# Editing a nanobody against a Brassica pentatricopeptide repeat protein

Target, a Brassica pentatricopeptide repeat-containing protein or one domain of it: MIILLQGEVHRLWEDECKKKEKLEDDEYRNVISSLFKLDDVEGAEKVYGEWKPDGPKLDLSIPGLLISRFCAERNELKVGELMSSIGKKRNGMHLRMVRAL

Starting nanobody (VHH): QVQLVESGGGLVQPGGSLRLSCAASGISIRLNSVGWYRQAPGKQRELVARSNASGNLYYADSVKGRFTISRDNDKSTVYLQMNSLKPEDTAVYYCNIRIVIIRTLHVVNSWGQGTQVTVSS

Here is the predicted structure of the unmutated complex.
């Protein structure tokens, strides 16, 4: 249930419309690790999907968190998807670096 | 409740050194990006140095080689060693911790009250 005052609605909208600060790679890793500790596997996957790696080097420890978890669960399908996603994350990072130069 | 308390500021001659400390309570800094900002009168607050949880360090060009950020995670304390101080370094120095809200991925910045650094003949 949401209780909103008219003035509070405008302030909340202004805060939501402000540009989000970009998370750093280490912040993504810490969020994903924390979600796994809470056994929120679906949440960890969602955060990984939103992750846009900062260059110049891809932080492989981040997909490593998910791969390690799904290996322990013997989920070969998810491990394969994660291995494939590493290439997609690297390609996206490379494209962003080229455009920024 | 996260609270940050800076200390170590003061008056120093050009070429001198100061060591700033920032004691954090209500949070372990081990998993957080922490930093030092400064604001001189009439100027915008600027990032001076940052240390993320992965050990990556950033320094503003104006302080590279003179300032060193460090932390002691066991004491939840962040430091800024300032050497070869110049009058241009005169400012209020603020400690910062970046806190990520897990459910929304929003960043909440926590700030200390500031400590004055004055570099003057």
């Amino acid at each position: 249930m949401i209780i909103l005052l008219q003035g509070e609605v405008h302030r909340l909208w202004e805060d939501e419309c402000k540009k989000k600060e970009k998370l750093e790679d280490d912040e993504y890793r810490n969020v994903i690790s924390s979600l796994f500790k809470l056994d929120d596997v679906e949440g960890a996957e969602k955060v990984y999907g939103e992750w846009k790696p900062d260059g110049p080097k891809l932080d492989l420890s981040i997909p490593g968190l998910l791969i390690s978890r799904f290996c322990a669960e013997r989920n070969e399908l998810k491990v394969g998807e994660l291995m494939s996603s590493i290439g997609k994350k690297r390609n996206g990072m490379h494209l962003r670096m080229v455009r920024a130069l | 409740q996260v609270q940050l308390v800076e200390s170590g500021g003061g008056l120093v001659q050009p070429g001198g050194s100061l060591r700033l400390s920032c004691a954090a309570s209500g949070i372990s800094i081990r998993l957080n990006s922490v930093g030092w900002y400064r604001q001189a009168p009439g100027k915008q607050r600027e990032l001076v140095a940052r240390s993320n949880a992965s050990g990556n360090l950033y320094y503003a060009d104006s302080v590279k080689g003179r300032f060193t950020i460090s932390r002691d995670n066991d004491k939840s304390t962040v430091y800024l060693q300032m050497n070869s101080l110049k009058p241009e370094d005169t400012a209020v120095y603020y400690c910062n911790i970046r806190i990520v809200i897990i459910r929304t991925l929003h960043v909440v910045n926590s700030w200390g009250q500031g400590t004055q650094v004055t570099v003057s003949s």

The site comprised the target's charged Lys20–Glu24 loop, the helical stretch beginning at Asp26, and another around Val47. Target Leu23, Val31 and Val47 offered a nonpolar patch beside the acidic residues. Both chains are numbered sequentially, without an antibody numbering scheme, and edits always refer to the binder. All structures and effects on binding were predicted computationally, not measured.

## CDR1 and the helical face

The first candidate carried p.Leu31Gly in CDR1, where the leucine's backbone hydrogen-bonded to target Asn30. The edit was computed to be neutral and was not kept. Glycine made the same bond, suggesting that the side chain contributed little.

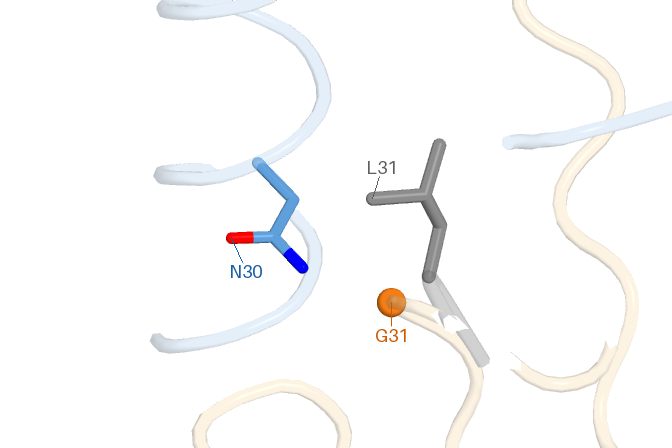
The p.Leu31Gly edit beside target Asn30, old binder overlaid on the new pose, with old side chains gray, new ones orange and target residues blue. Here and below, any dashes link polar atoms that lie close in one sampled model; the text follows the consensus of the predictions, so the two can differ.

Next came p.Ser33Tyr, p.Asn52Pro and p.Ile102Val, one in each CDR. Binder Ser33 had grazed target Glu24 and Glu27, Asn52 had rested on target Asp26, and Ile102 on target Val31 and Leu35. The set was computed to be unfavorable against the start. No reliable pose emerged to explain why.

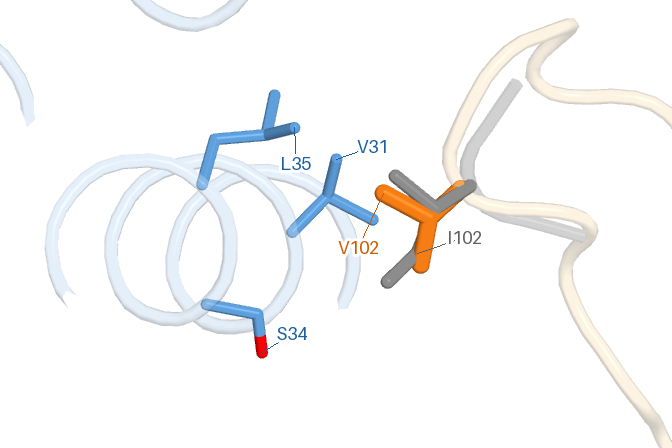
The p.Ile102Val edit with target Val31, Ser34 and Leu35.

## CDR3 and the nonpolar patch

Three CDR3 edits followed: p.Arg98Asn, p.Leu105Ile and p.Asn109Ile. Arg98 had formed salt bridges with target Glu21, Glu24 and Glu27 and hydrogen-bonded to the Lys22 backbone. Leu105 had covered the nonpolar patch, and Asn109 had hydrogen-bonded to target Glu21. This candidate was computed to be strongly unfavorable and could not be placed confidently. Removing a positive charge from among the glutamates was a plausible cause, though not an isolated one.

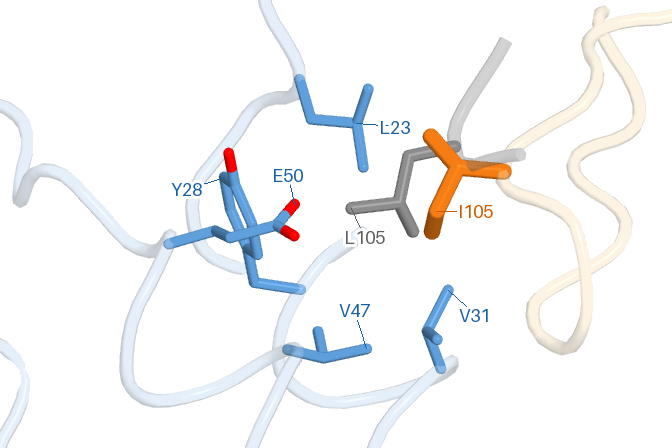
The p.Leu105Ile edit overlaid on the earlier pose, near target Leu23, Val31 and Val47.

Another candidate combined p.Ser33Tyr, p.Ala53Ser and p.Leu105Tyr, changing the serine beside the target's glutamates, a CDR2 alanine whose backbone bonded to target Asp26, and the leucine on the patch. Computed to be strongly unfavorable, it gave no dependable pose. The bulky tyrosines may have crowded the interface.

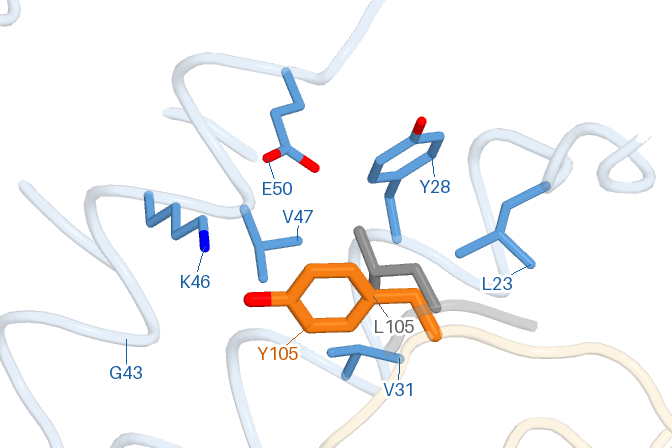
The p.Leu105Tyr edit among target Leu23, Tyr28, Val47 and Glu50.

The edits p.Ser33Thr, p.Ile102Phe and p.Leu105Thr replaced the same serine and both binder residues touching target Val31. Together they were computed to be unfavorable. The pose was uncertain, but a polar threonine at 105 could have suited the patch poorly.

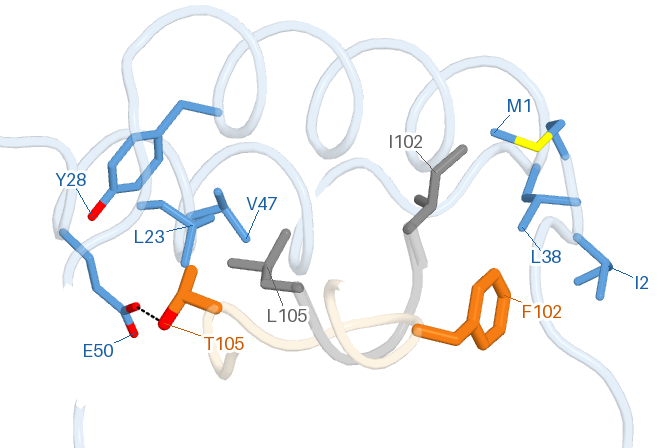
The p.Leu105Thr and p.Ile102Phe edits with target Leu23, Tyr28, Leu38 and Val47.

On its own, p.Leu105Gly removed the side chain lying against target Leu23, Val31 and Val47. The effect was computed to be strongly unfavorable, with no trustworthy pose. This single edit suggested that position 105 needed to bury nonpolar surface, although glycine's flexibility may also have loosened CDR3.

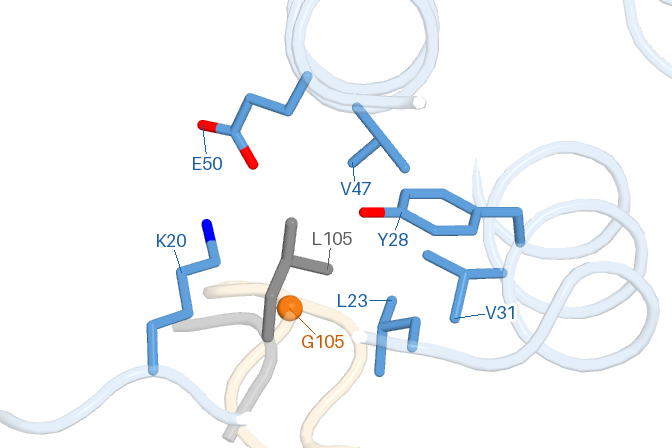
The p.Leu105Gly edit opposite target Leu23, Val31 and Val47.

Still on the starting design, p.Leu31Gly, p.Ala53Ile and p.Val100Ile changed the residues whose backbones bonded to target Asn30 and Asp26, and a valine resting on target Leu23 and Glu27. The combination was computed to be neutral and was set aside. In a shifted pose, Ile53 lay against target Asp26, Glu27 and Asn30, and Ile100 also reached target Val31. However, binder Gly31 lost its hydrogen bond and Arg98 its bridge to target Glu24, so gains and losses may have cancelled.

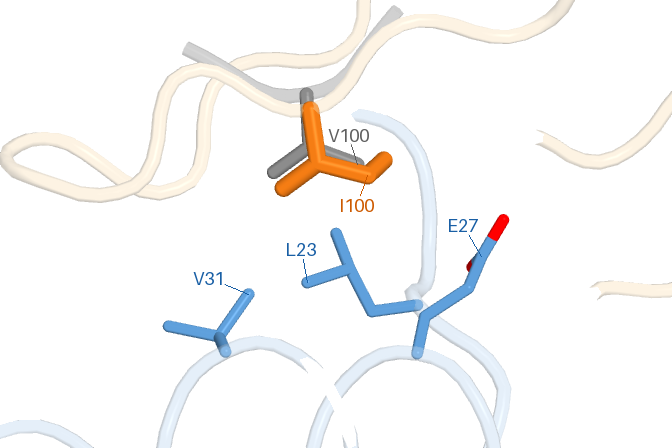
The p.Val100Ile edit with target Leu23, Glu27 and Val31, old binder overlaid on the new pose.

The single edit p.Leu105Pro again replaced the leucine on target Leu23, Val31 and Val47. It was computed to be favorable and gave the best design so far. Proline retained contact with target Leu23 and Val47, though not Val31. Unlike glycine, its ring supplies nonpolar surface and restricts the backbone, which may have steadied the loop.

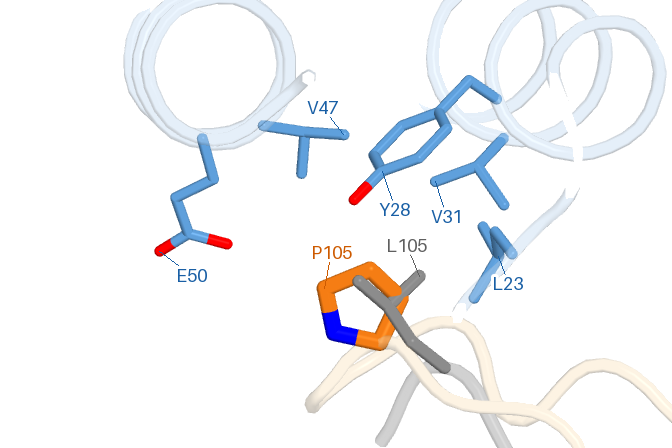
The p.Leu105Pro edit beside target Leu23, Val31 and Val47.

## The acidic stretch and its flanks

To that design were added p.Asn52Arg, p.Pro105Leu and p.Val107Ala. Asn52 had touched target Asp26, Pro105 target Leu23 and Val47, and Val107 target Glu21 and Leu23. The candidate was computed to be favorable, so all three were carried forward, including the return to leucine. Binder Arg52 and the unedited Arg50 now both formed salt bridges with target Glu24, and Leu105 reached target Glu50. Ala107 gave up valine's packing but kept its backbone-to-backbone hydrogen bond with target Glu21. Better charge pairing may have outweighed the losses, which included binder Ser54's bond to target Arg29.

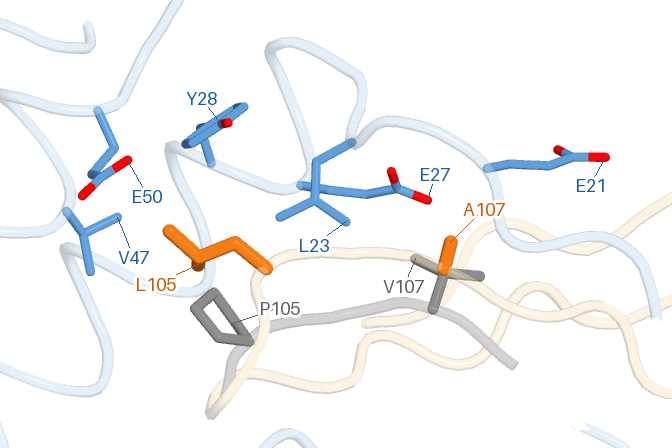
The p.Val107Ala and p.Pro105Leu edits with target Glu21, Leu23, Val47 and Glu50, old binder overlaid on the new pose.

The next edits were p.Ser33Tyr, p.Ser54Ala and p.Arg98Phe. Binder Ser33 had brushed target Glu27, Ser54's backbone had bonded to target Asp26, and Arg98 had bridged the target's glutamates. Against the best design so far, the result was computed to be strongly unfavorable. No credible pose was found; phenylalanine's inability to form arginine's salt bridges probably contributed.

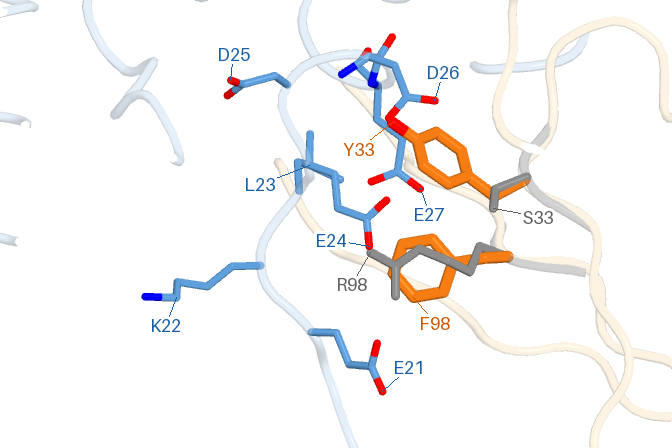
The p.Arg98Phe and p.Ser33Tyr edits overlaid on the earlier pose, with target Glu21, Glu24 and Glu27.

With p.Ser33Val, p.Leu105Arg and p.His106Val, the changes fell on the serine near target Glu27, the leucine on the patch and a histidine against target Lys20. They were computed to be unfavorable. The pose moved, and Arg105 bridged to target Glu50 but also approached target Lys46. Binder Arg52 gained a bridge to target Asp26 while Arg50 lost its own to target Glu24. That loss and repulsion from the lysine may have outweighed the new pairings.

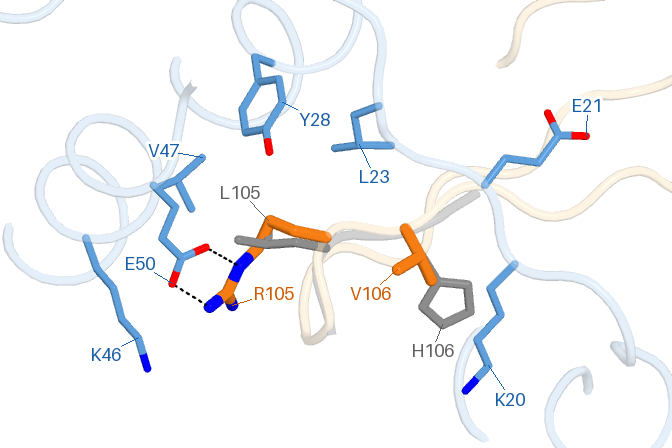
The p.Leu105Arg and p.His106Val edits with target Lys20, Lys46, Val47 and Glu50.

## CDR2 on the helix, CDR3 along the loop

In the candidate carrying p.Ile27Phe, p.Ser54Leu and p.Ile99Met, only the serine had made a steady contact, its backbone bond to target Asp26. The set was computed to be unfavorable. Leu54 leaned on target Arg29 without that bond. The other new residues made no steady contact, though they could have altered loop shape.

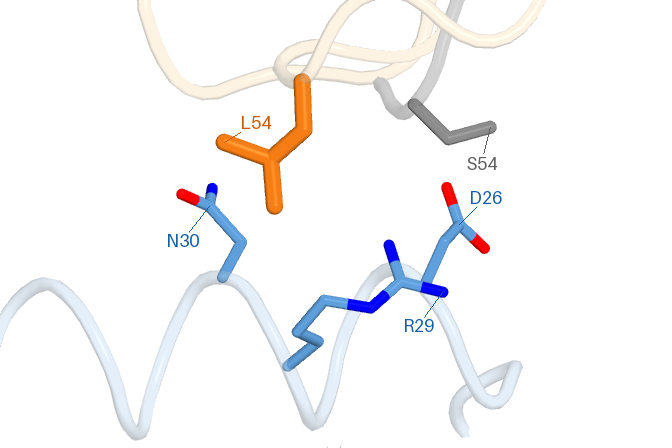
The p.Ser54Leu edit near target Asp26, Arg29 and Asn30.

Then came p.Ala53Leu, p.Ser54Tyr and p.Asn109Leu. Both CDR2 residues had bonded to target Asp26 through their backbones, and Asn109 had hydrogen-bonded to target Glu21. Computed to be favorable, this became the best design so far. Leu53 kept its bond and lay against target Asp26, Glu27 and Asn30, Tyr54 covered target Asp26, Arg29 and Asn30, and Leu109 rested on target Glu21. Binder Arg52 gained a bridge to target Asp26, while Arg98 lost one to target Glu21. Broader coverage of the helix probably helped, since even polar side chains offer carbon to pack against, but no edit was tested alone.

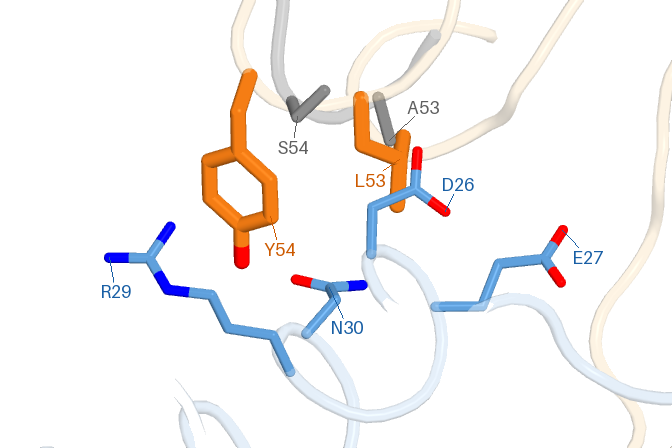
The p.Ala53Leu and p.Ser54Tyr edits with target Asp26, Glu27, Arg29 and Asn30.

From there, p.Tyr54Ser, p.Ala107Val and p.Leu109Asn restored starting residues in place of the tyrosine on the helix and two contacts with target Glu21. The reversal was computed to be strongly unfavorable. In a shifted pose, Ser54 hydrogen-bonded to target Asp26, while Val107 and Asn109 resumed their earlier contacts. Binder Arg98 regained target Glu21, but Arg52 lost target Asp26. The recovered bonds apparently did not replace the CDR2 contacts given up.

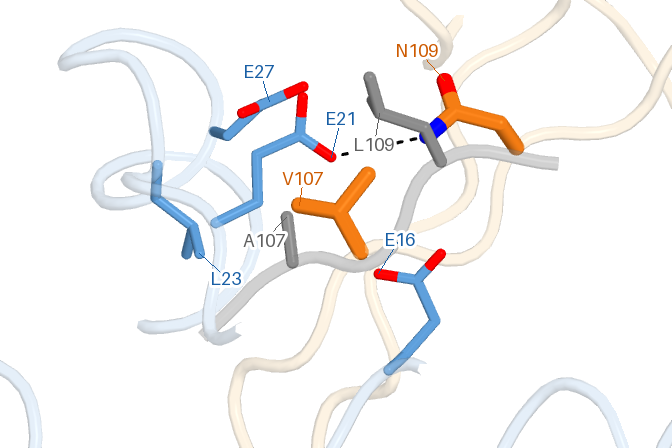
The p.Ala107Val and p.Leu109Asn edits with target Glu21, Leu23 and Glu27.

The edits p.Leu53Asn, p.Tyr54His and p.His106Trp replaced the pair covering target Asp26 and Asn30, and the histidine on target Lys20. This candidate was computed to be strongly unfavorable, and its placement was unreliable. More polar CDR2 residues or the bulk of tryptophan could have been responsible.

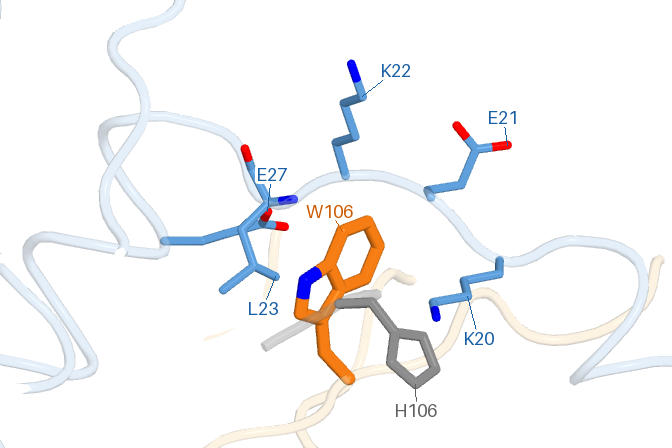
The p.His106Trp edit overlaid on the earlier pose, beside target Lys20, Glu21 and Lys22.

Another candidate joined p.Ser28Thr and p.Ile99Ser, at positions without steady target contact, to p.Ala107Val, at the backbone bond with target Glu21. It was computed to be strongly unfavorable, leaving no reliable contacts to interpret. Valine had been compatible with earlier poses but may have fitted this one less well; alternatively, binder Ile99 may have supported CDR3.

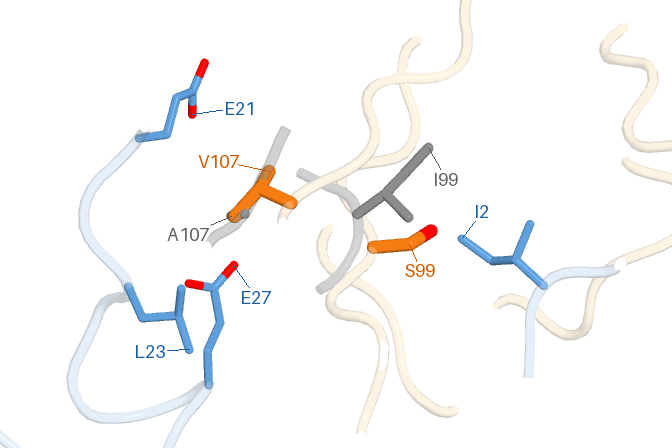
The p.Ala107Val and p.Ile99Ser edits with target Glu21, Leu23 and Glu27.

## The arginines around target Glu24

Together, p.Tyr54Ala, p.Arg98Ser and p.His106Asp replaced the ring on the helix, the arginine bridging target Glu24 and Glu27, and the histidine on target Lys20. The outcome was computed to be strongly unfavorable, with no convincing pose. Removing positive charge and adding negative charge probably suited this acidic site poorly.

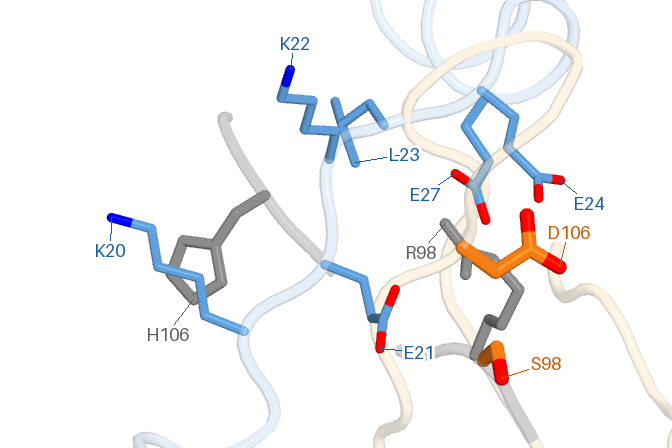
The p.Arg98Ser and p.His106Asp edits overlaid on the earlier pose, with target Lys20, Glu24 and Glu27.

The reversions p.Arg52Asn, p.Tyr54Ser and p.Ala107Val changed the arginine paired with target Glu24 and Asp26, the tyrosine on the helix, and the alanine bonded to target Glu21. They were computed to be strongly unfavorable. Asn52 hydrogen-bonded to target Asp26, Ser54 to target Arg29, and Val107 touched target Glu21 and Leu23. Although binder Arg98 regained target Glu21, small neutral residues seemed poor substitutes for CDR2's salt bridges and aromatic packing.

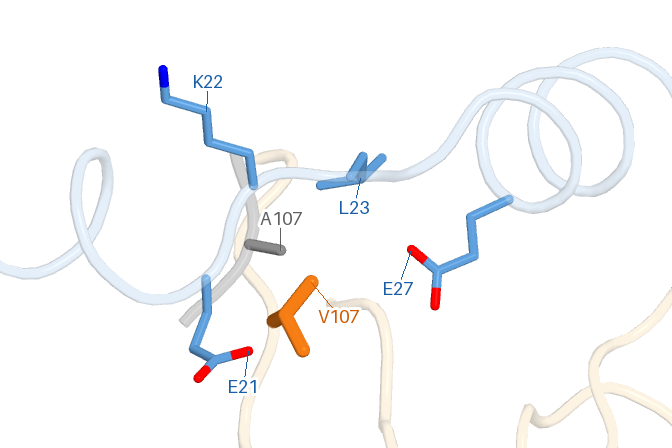
The p.Ala107Val edit beside target Glu21, Lys22 and Leu23.

The edits p.Arg50Tyr, p.Tyr54Arg and p.Val100Leu replaced an arginine bridging target Glu24, the tyrosine over target Arg29, and the valine on target Leu23 and Glu27. This combination was computed to be strongly unfavorable and yielded no dependable pose. Losing a salt bridge and bringing positive charge near target Arg29 were both possible causes.

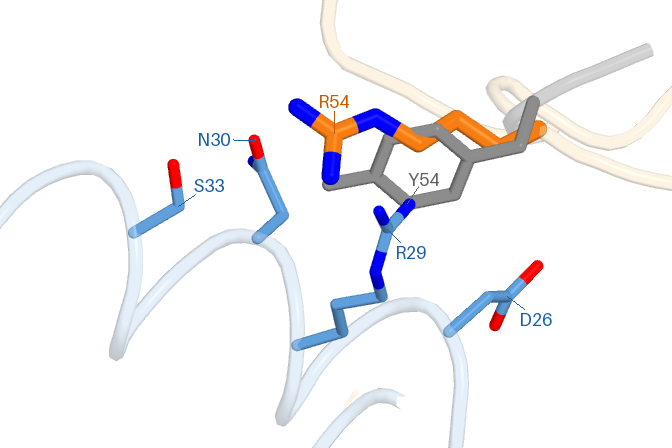
The p.Tyr54Arg edit overlaid on the earlier pose, with target Asp26, Arg29 and Asn30.

## The whole interface

The best design overall carried p.Asn52Arg, p.Ala53Leu, p.Ser54Tyr, p.Val107Ala and p.Asn109Leu. It was computed to be strongly favorable against the start, with moderate confidence in the predicted interface.

Final nanobody: QVQLVESGGGLVQPGGSLRLSCAASGISIRLNSVGWYRQAPGKQRELVARSRLYGNLYYADSVKGRFTISRDNDKSTVYLQMNSLKPEDTAVYYCNIRIVIIRTLHAVLSWGQGTQVTVSS

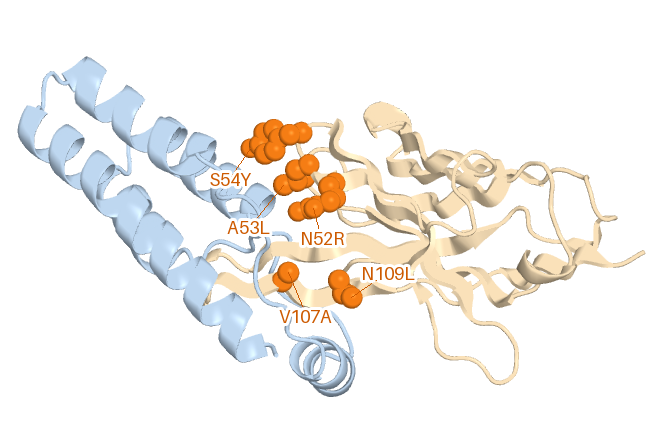
The final complex, target pale blue and binder pale orange, with side chains that differ from the start as orange spheres.

The predictions favored arginines at binder positions 50, 52 and 98, facing target Glu24, Asp26 and Glu27, with binder Leu53 and Tyr54 covering the adjacent helix. On the nonpolar patch they favored leucine or proline at binder position 105, the preference best supported by single edits, alongside Val100 and Ile102. Along the target loop, the favored binder placed His106 on target Lys20, and a small, backbone-bonded Ala107 and a nonpolar Leu109 at target Glu21.

The predictions argued against glycine at binder position 105. Less certainly, because these edits came in groups, they also disfavored replacing Arg98 or Tyr54, putting polar or charged residues at 105, enlarging binder Ser33, and restoring Val107 once CDR2 had been remodelled.